Side-chain changes in a nanobody against an N6-adenine-specific methylase

The target is an N6-adenine-specific methylase from Mycoplasmatota.

Target sequence: MLRIIAGKYRSRLLKQPSKTTTRPTVDRAKEAIFSSIQFQIENSEFLDLFSGSGSFCLEALSRGAKSAICVEKDKNAYKIILENKESLKEKNLSVFNTDALSFLSRNLDKQFDFVYLDPPFIEKELLVKCIDILVSHKMIKENGKIIIETDWNDFKYEKSDFGIIKSKKYGKIFIYFIQRK

Starting nanobody, numbered sequentially along the chain: AVQLQASGGGFVQPGGSLRLSCAASGFTFSTYPMGWFRQAPGKEREFVSAIGSLGTTTYYADSVKGRFTISRDNSKNTVYLQMNSLRAEDTATYYCARMYPFSEISTSEESDMDVWGQGTQVTVSS

Computed backbone of the complex, before any changes:
């Protein structure tokens, strides 16, 4: 069971797709991410392309985000996101059962304040491809951020006017923040 | 129904080569990482190799690096394992598996896989 850390759903428990998906490092990374964006999260629009249980989107909404979109390719995980949404009565979460690249290709006209990218660690090519689409199609609002969780210790990104502005390490997990400079 | 069918095993002499195939059905193959594991008699199943969904990021167990090459053809819903310079210790049943889709999953653990194929036997002997 995953726990909402802060906001209007604080301490609420979320169902998870698998008993192998939750570790203490994940909770610390989530807290660190939301602490880093705490002054920007209110009334923001949030996207999670690899949503799992929906915990990041629901945390964002708990902390005052205006709306959030969960994208999850796995049908069982998708159903769990819907259960968590219904349990919290959260009306500002939209949930899509599709893969990340298909979602992006169908929504190139949308813009977000925050996009969270936490693909399986082997999916480094997919990670870069998602970032390139977000940047090249201007899907990130002027002061928006792309937030990445990965095990890639030497990840570098600099294209158009976007670059890594911040990184944090939590054990073998790295969090990168990409923004327009 | 999700199915993985491994094939291509057989008998080979030390130093020889084999190519394993794993045909997938019942899911959108091109969006899932895939892996190969093996199990020798009396031993635990062990990681061999894994490949990302787009086909370029690969991982190998130390014991097979430089000898084995994982690849995939998303148009044929198939993952491959090219095994060169085979040794007696490579004798095992080889299993293909679909990787569980969550972000912190290690590619080296049996618990990171949610669907398993039936194995194909590889025997390396003189």
């Amino acid at each position: 069971m995953l726990r909402i850390i802060a906001g209007k759903y604080r301490s609420r428990l979320l169902k998870q797709p698998s008993k192998t998906t939750t570790r203490p490092t994940v909770d610390r990374a989530k807290e660190a991410i939301f602490s880093s964006i705490q002054f920007q999260i209110e009334n923001s629009e949030f996207l999670d392309l690899f949503s799992g249980s929906g915990s990041f989107c629901l945390e964002a909404l708990s902390r005052g985000a205006k709306s959030a979109i969960c994208v999850e390719k796995d049908k069982n995980a998708y159903k769990i996101i819907l259960e968590n949404k219904e349990s919290l009565k959260e009306k500002n979460l939209s949930v899509f059962n599709t893969d990340a690249l298909s979602f992006l290709s169908r929504n190139l006209d949308k813009q977000f304040d925050f996009v969270y990218l936490d693909p399986p660690f082997i999916e480094k090519e997919l990670l870069v491809k998602c970032i390139d689409i977000l940047v090249s199609h201007k899907m990130i609002k002027e002061n928006g951020k792309i937030i990445i969780e990965t095990d890639w210790n030497d990840f570098k990104y600099e294209k158009s006017d976007f670059g890594i502005i911040k990184s944090k390490k939590y054990g073998k997990i790295f969090i990168y923040f990409i923004q327009r400079k | 129904a999700v199915q993985l069918q491994a094939s291509g095993g057989g008998f080979v002499q030390p130093g020889g080569s084999l190519r394993l195939s794993c045909a997938a059905s019942g899911f959108t193959f091109s969006t899932y990482p895939m892996g190969w594991f093996r199990q020798a008699p009396g031993k635990e199943r062990e990681f061999v190799s894994a490949i990302g969904s787009l086909g370029t990021t690969t991982y190998y167990a130390d014991s097979v690096k430089g000898r084995f090459t994982i690849s995939r053809d998303n148009s044929k819903n198939t993952v491959y394992l090219q095994m060169n310079s085979l040794r007696a210790e490579d004798t095992a049943t080889y299993y293909c598996a679909r990787m569980y889709p969550f972000s912190e999953i290690s590619t080296s653990e049996e618990s990171d896989m949610d669907v398993w194929g039936q194995g194909t036997q590889v025997t390396v002997s003189s």

All structures and outcomes described here are computed rather than measured, and real binding may differ.

With T31R/S53T/S103D, predicted binding gets worse than in the starting design. Originally, binder T31 lies against target D99, binder S53 hydrogen-bonds to target E123, and binder S103 to target D118. The variant cannot be placed reliably on the target. An aspartate beside target D118 may be repelled, but the three effects cannot be separated.

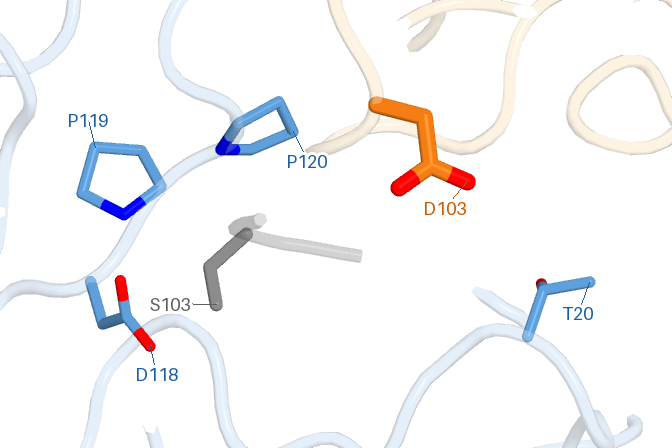
S103D overlaid on the earlier pose, with the old side chain gray, the new one orange, and target T20, D118, P119 and P120 blue. Throughout, dashed lines are the polar contacts of just the one model drawn; the text goes by what most predictions agree on, which may be fewer bonds.

Variant T31I has lower predicted affinity than the starting design. In CDR1, threonine touches target D99 while its backbone hydrogen-bonds to target K73. Isoleucine yields no dependable pose, so it is only an inference that a larger, nonpolar group suits these charged neighbours poorly.

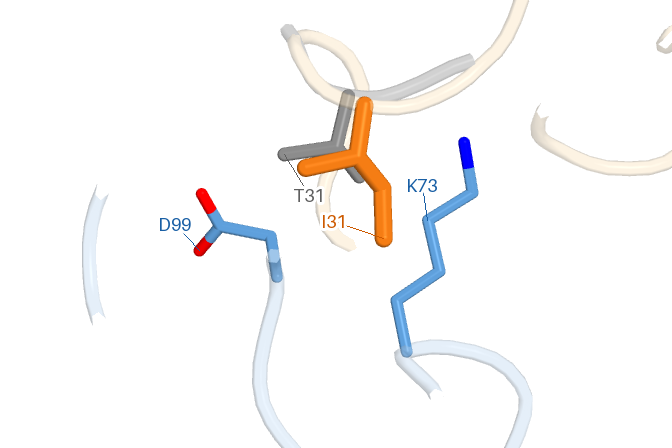
T31I overlaid on the earlier pose, beside target K73 and D99.

The computed verdict on E104R is strongly beneficial. The CDR3 glutamate forms a salt bridge with target R23 but sits near the like charge of target E149. Arginine keeps the contact with target F121, reaches target V26 and pairs with target D118 and E149. Turning repulsion into attraction probably outweighs the lost bridge, and this becomes the best design so far.

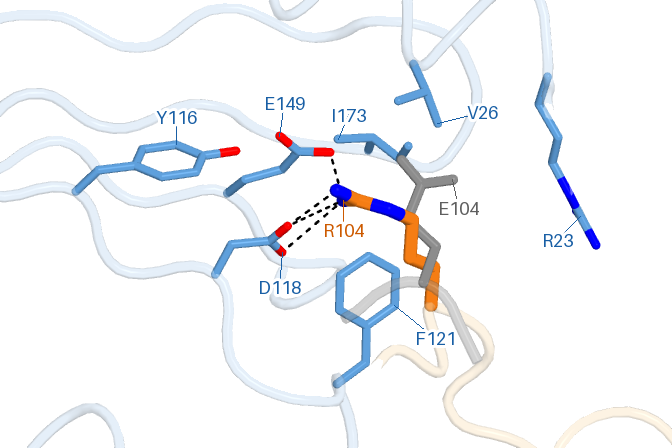
E104R among target R23, V26, D118, F121 and E149.

For binding to the target, G52T is predicted to be detrimental. This CDR2 glycine only grazes target I122 and E123, and threonine adds just a faint contact with target E125. Binder T57 gains a hydrogen bond to that glutamate, but binder L54, T56 and T57 lose their packing against target L126, E125 and I122, respectively. The added side chain seems to unsettle the loop, and glycine stays.

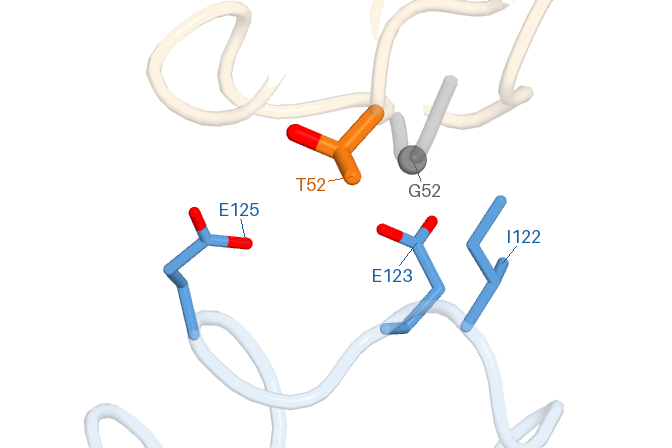
G52T near target I122, E123 and E125.

The binder bearing P33N is expected to fall far short of the best design so far. The CDR1 proline rests against target I122 and E123, whereas the asparagine variant has no reliable placement. Proline offers a nonpolar ring and a restrained backbone, and losing either could account for the decline.

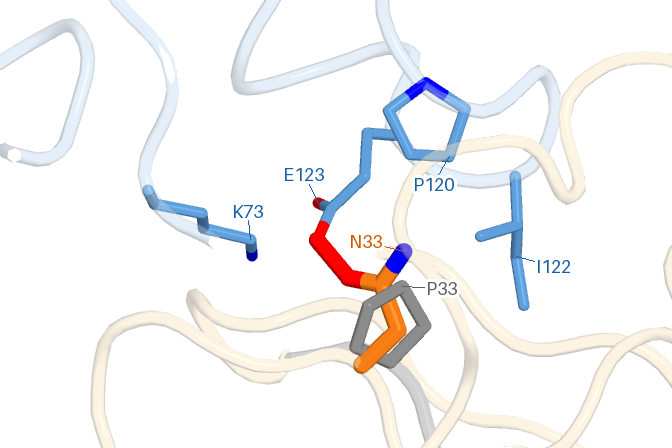
P33N with target K73, P120, I122 and E123.

When it comes to S53I, modelled binding gets much worse. This CDR2 serine hydrogen-bonds to target E123 through both backbone and side chain. Isoleucine has no hydroxyl and needs more room, which may explain why no convincing complex emerges.

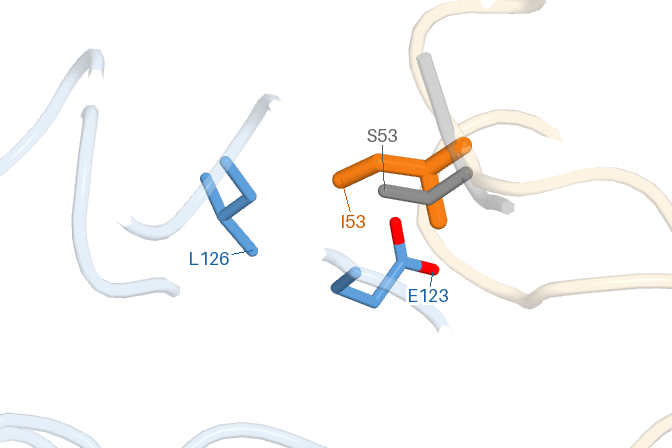
S53I beside target E123 and L126.

Variant L54V/Y59G/P101A has far lower predicted affinity than the best design so far. Beforehand, binder L54 lies against target E125 and L126, binder Y59 touches target I122 and hydrogen-bonds to target K124, and binder P101 meets target D74. The new pose is uncertain. Each change trims a contacting side chain, so lost packing is plausible, although none can be singled out.

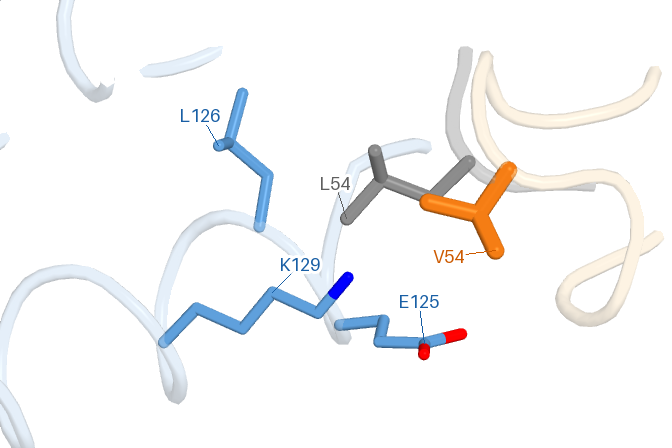
L54V with target E125, L126 and K129.

For S53R, the predicted verdict is strongly detrimental. Arginine could in principle pair with target E123, the serine's hydrogen-bonding partner, yet the variant finds no trustworthy pose. Together with the isoleucine result, this suggests that small size and hydrogen-bond geometry matter more here than opposite charge.

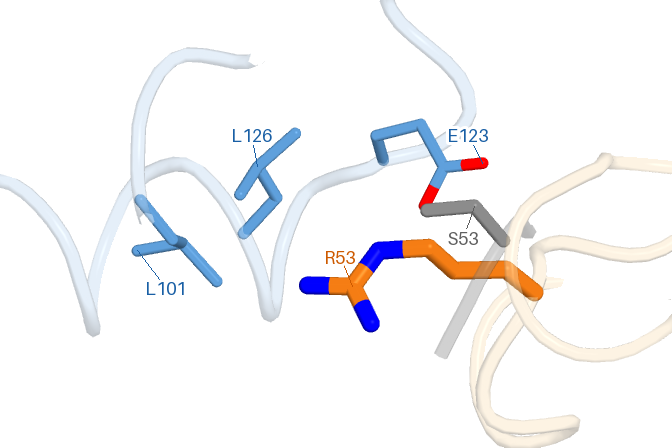
S53R near target L101, E123 and L126.

For binding to the target, S106G is computed to be roughly neutral. The CDR3 serine hydrogen-bonds to target D151, while glycine makes no lasting contact. Binder S103 also loses its backbone hydrogen bond with target F121, but binder T107 settles against target I122. These shifts may offset one another, and the change is not carried forward.

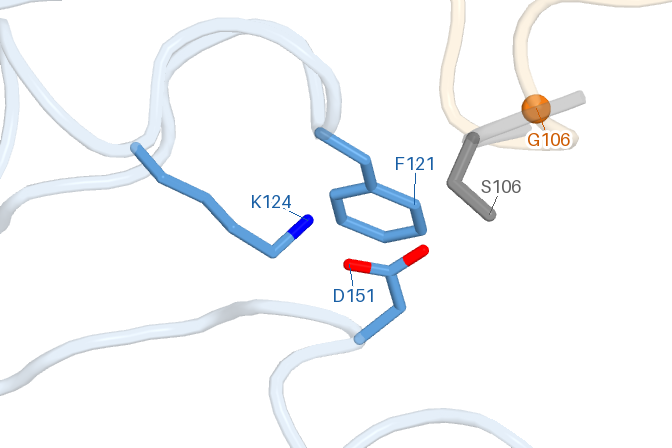
S106G with target F121, K124 and D151.

The binder bearing I51F/S103W/M113W is predicted to underperform the best design so far by a wide margin. Binder I51 and M113 only brush target I122 and K19, respectively, and binder S103 shares a backbone hydrogen bond with target F121. With the three aromatic replacements, the complex cannot be modelled with confidence. Crowding is a possible cause, but its source is unresolved.

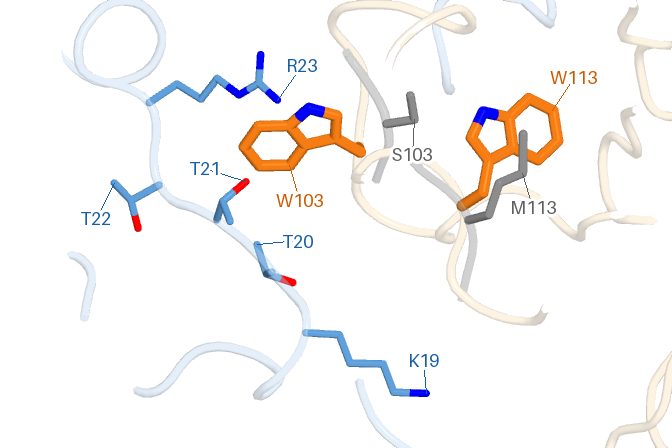
S103W and M113W beside target K19, T20, T21, T22 and R23.

With T107F, predicted binding gets better. Threonine at this CDR3 position has no consistent target contact, whereas phenylalanine reaches target I122. Covering that nonpolar side chain apparently outweighs the loss of hydrogen bonds from binder S103 to target F121 and from binder S106 to target D151. T107F is carried forward with E104R.

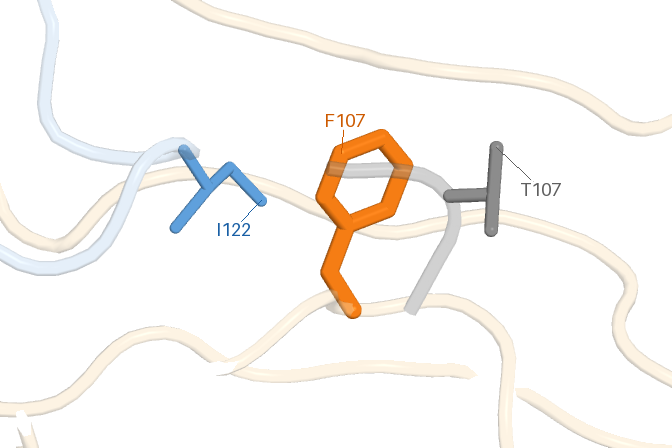
T107F beside target I122, with the earlier binder overlaid on the new pose.

Variant I105R has higher computed affinity than the best design so far. The CDR3 isoleucine only skims target T21 and F121. Arginine lies against that phenylalanine and forms salt bridges with target D118 and E149, while binder R104 gains one with target E72. This acidic region appears able to use a second positive charge, and the change is kept.

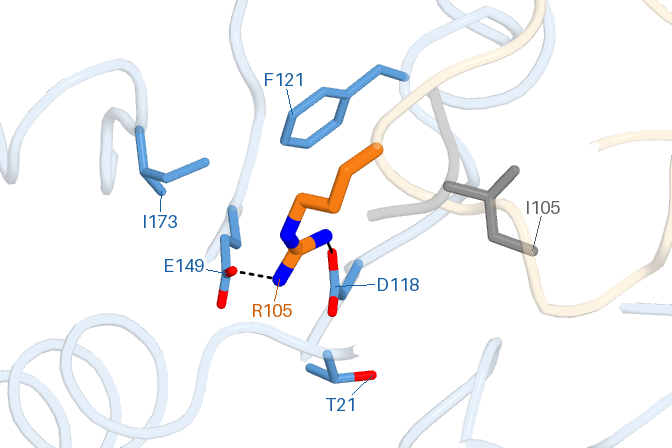
I105R among target T21, D118, F121, E149 and I173.

The modelled verdict on M99L is beneficial. Methionine in CDR3 packs against target I122, while leucine makes only glancing contact with target P120 and I122, so local packing does not explain the gain. Binder R104 picks up a salt bridge with target D118, which may reflect an indirect effect on loop shape. M99L joins the retained changes.

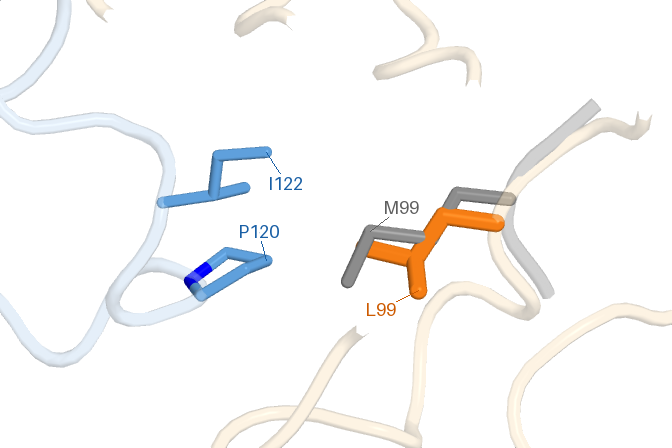
M99L near target P120 and I122.

For binding to the target, G55H/R105I/F107Y is expected to be highly detrimental. Binder position 55 remains marginal to target E125, and tyrosine at 107 preserves the contact with target I122. Isoleucine at 105 trades the arginine's salt bridge with target E149 and packing against target F121 and I173 for a backbone hydrogen bond with target F121. Binder R104 takes up that bridge, but binder F102 loses contact with target G52 and E72. Undoing the favorable I105R probably contributes, though the other changes may too.

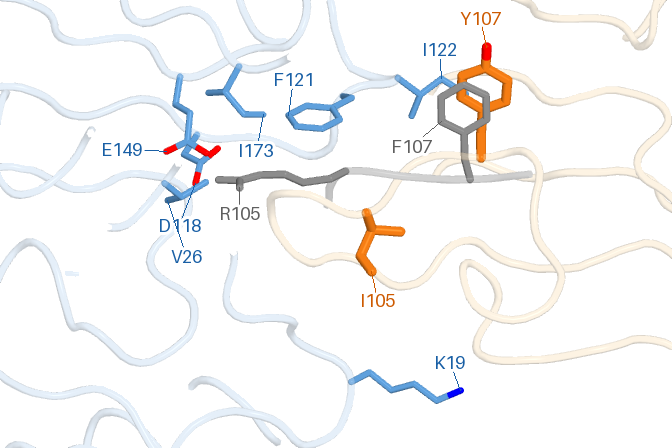
R105I and F107Y with target D118, F121, I122, E149 and I173.

The binder bearing T31W/L54Y/M113D is predicted to perform far below the best design so far. Tryptophan gives up the threonine's backbone hydrogen bond to target K73 and its contact with target D99. Tyrosine touches target K129 in place of target L101, and binder position 113 stays peripheral to target K19. The binder shifts, gaining hydrogen bonds to target D74 and D151 but losing the packing of its Y32 and P33 against target K73 and E123. Disturbance of CDR1 may underlie the decline, but no single change is isolated.

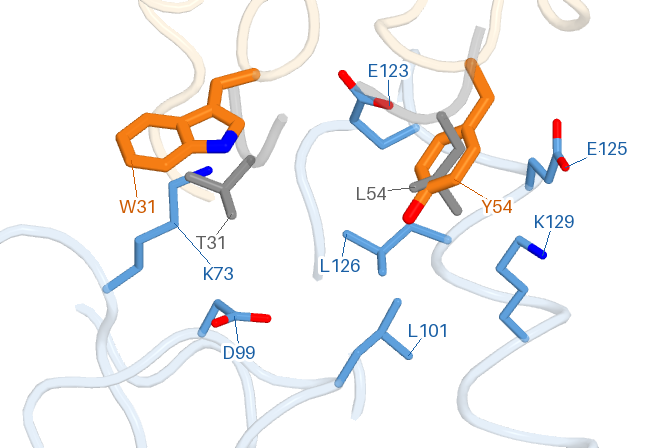
L54Y and T31W with target K73, D99, L101, E125, L126 and K129.

When it comes to L54K, predicted binding gets much worse. The CDR2 leucine contacts target L101, E125 and L126, and lysine retains only the glutamate. Despite gains elsewhere, binder T31 and Y32 also lose their hold on target K73. Nonpolar contact with the target leucines seems more valuable than a positive charge near target E125, so leucine stays.

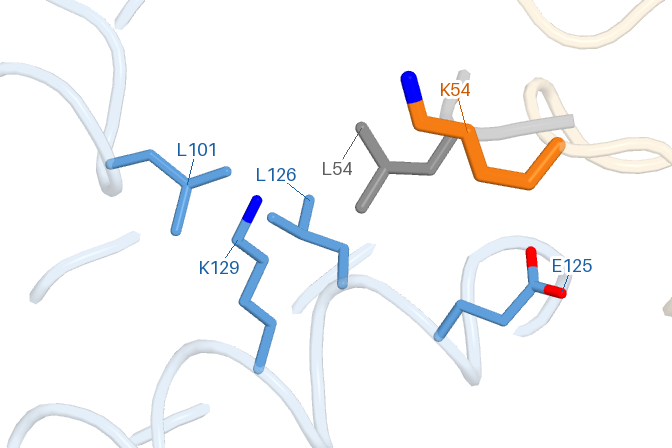
L54K beside target L101, E125, L126 and K129.

Variant Y32E/T56G/F102D has higher predicted affinity than the best design so far. In CDR1, glutamate replaces the tyrosine's packing against target K73 with a salt bridge. In CDR2, glycine sheds the threonine's side-chain contacts with target E125 but keeps the backbone hydrogen bond. In CDR3, phenylalanine touches target P17, G52, E72, D74 and A77, whereas aspartate lies along target P17, S18 and K19, near the like charge of target D74. The new bridge may offset these costs, but the gain belongs to the three changes together, and all are kept.

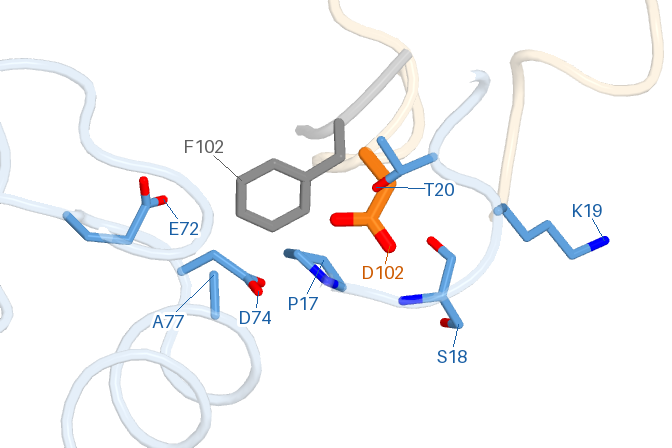
F102D among target P17, S18, K19, E72, D74 and A77.

The best design overall carries Y32E/T56G/M99L/F102D/E104R/I105R/T107F. It has a confidently modelled interface and is predicted to bind far better than the starting nanobody.

Final sequence: AVQLQASGGGFVQPGGSLRLSCAASGFTFSTEPMGWFRQAPGKEREFVSAIGSLGGTTYYADSVKGRFTISRDNSKNTVYLQMNSLRAEDTATYYCARLYPDSRRSFSEESDMDVWGQGTQVTVSS

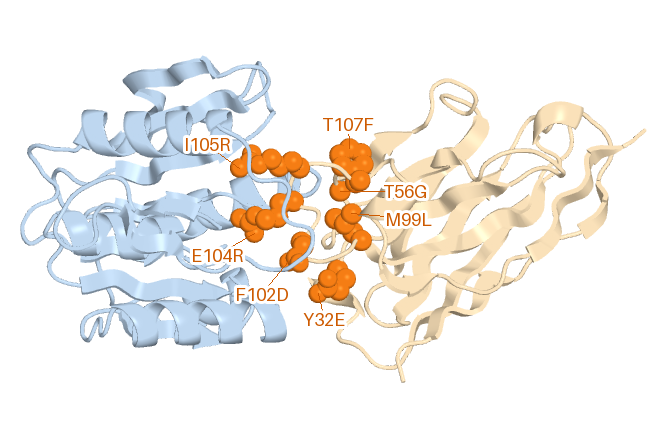
The whole final complex, with the target pale blue, the binder pale orange and side chains that differ from the start as orange spheres.

The predictions favor a binder that brings positive charge to the acidic region around target D118 and E149. Arginine helps at both binder positions 104 and 105. In the final model, R105 makes the salt bridges, while R104 hydrogen-bonds to the target backbone at F50, D118 and F121. Target I122 is best covered by ring-bearing side chains, here binder P33, Y59 and F107, and leucine is preferred to methionine at binder position 99. In CDR2, the predictions favor glycine at 52, a small hydrogen-bonding serine at 53 facing target E123, and leucine at 54 against target L101 and L126. Near target K73 they favor binder T31, with binder E32 supported only in combination with G56 and D102.

The same predictions argue against glutamate at binder position 104, added bulk at 31, 52 or 53, asparagine in place of proline at 33, and lysine at 54. An opposite charge nearby is not enough to justify a replacement, which appears to pay only when the new side chain also fits its surroundings.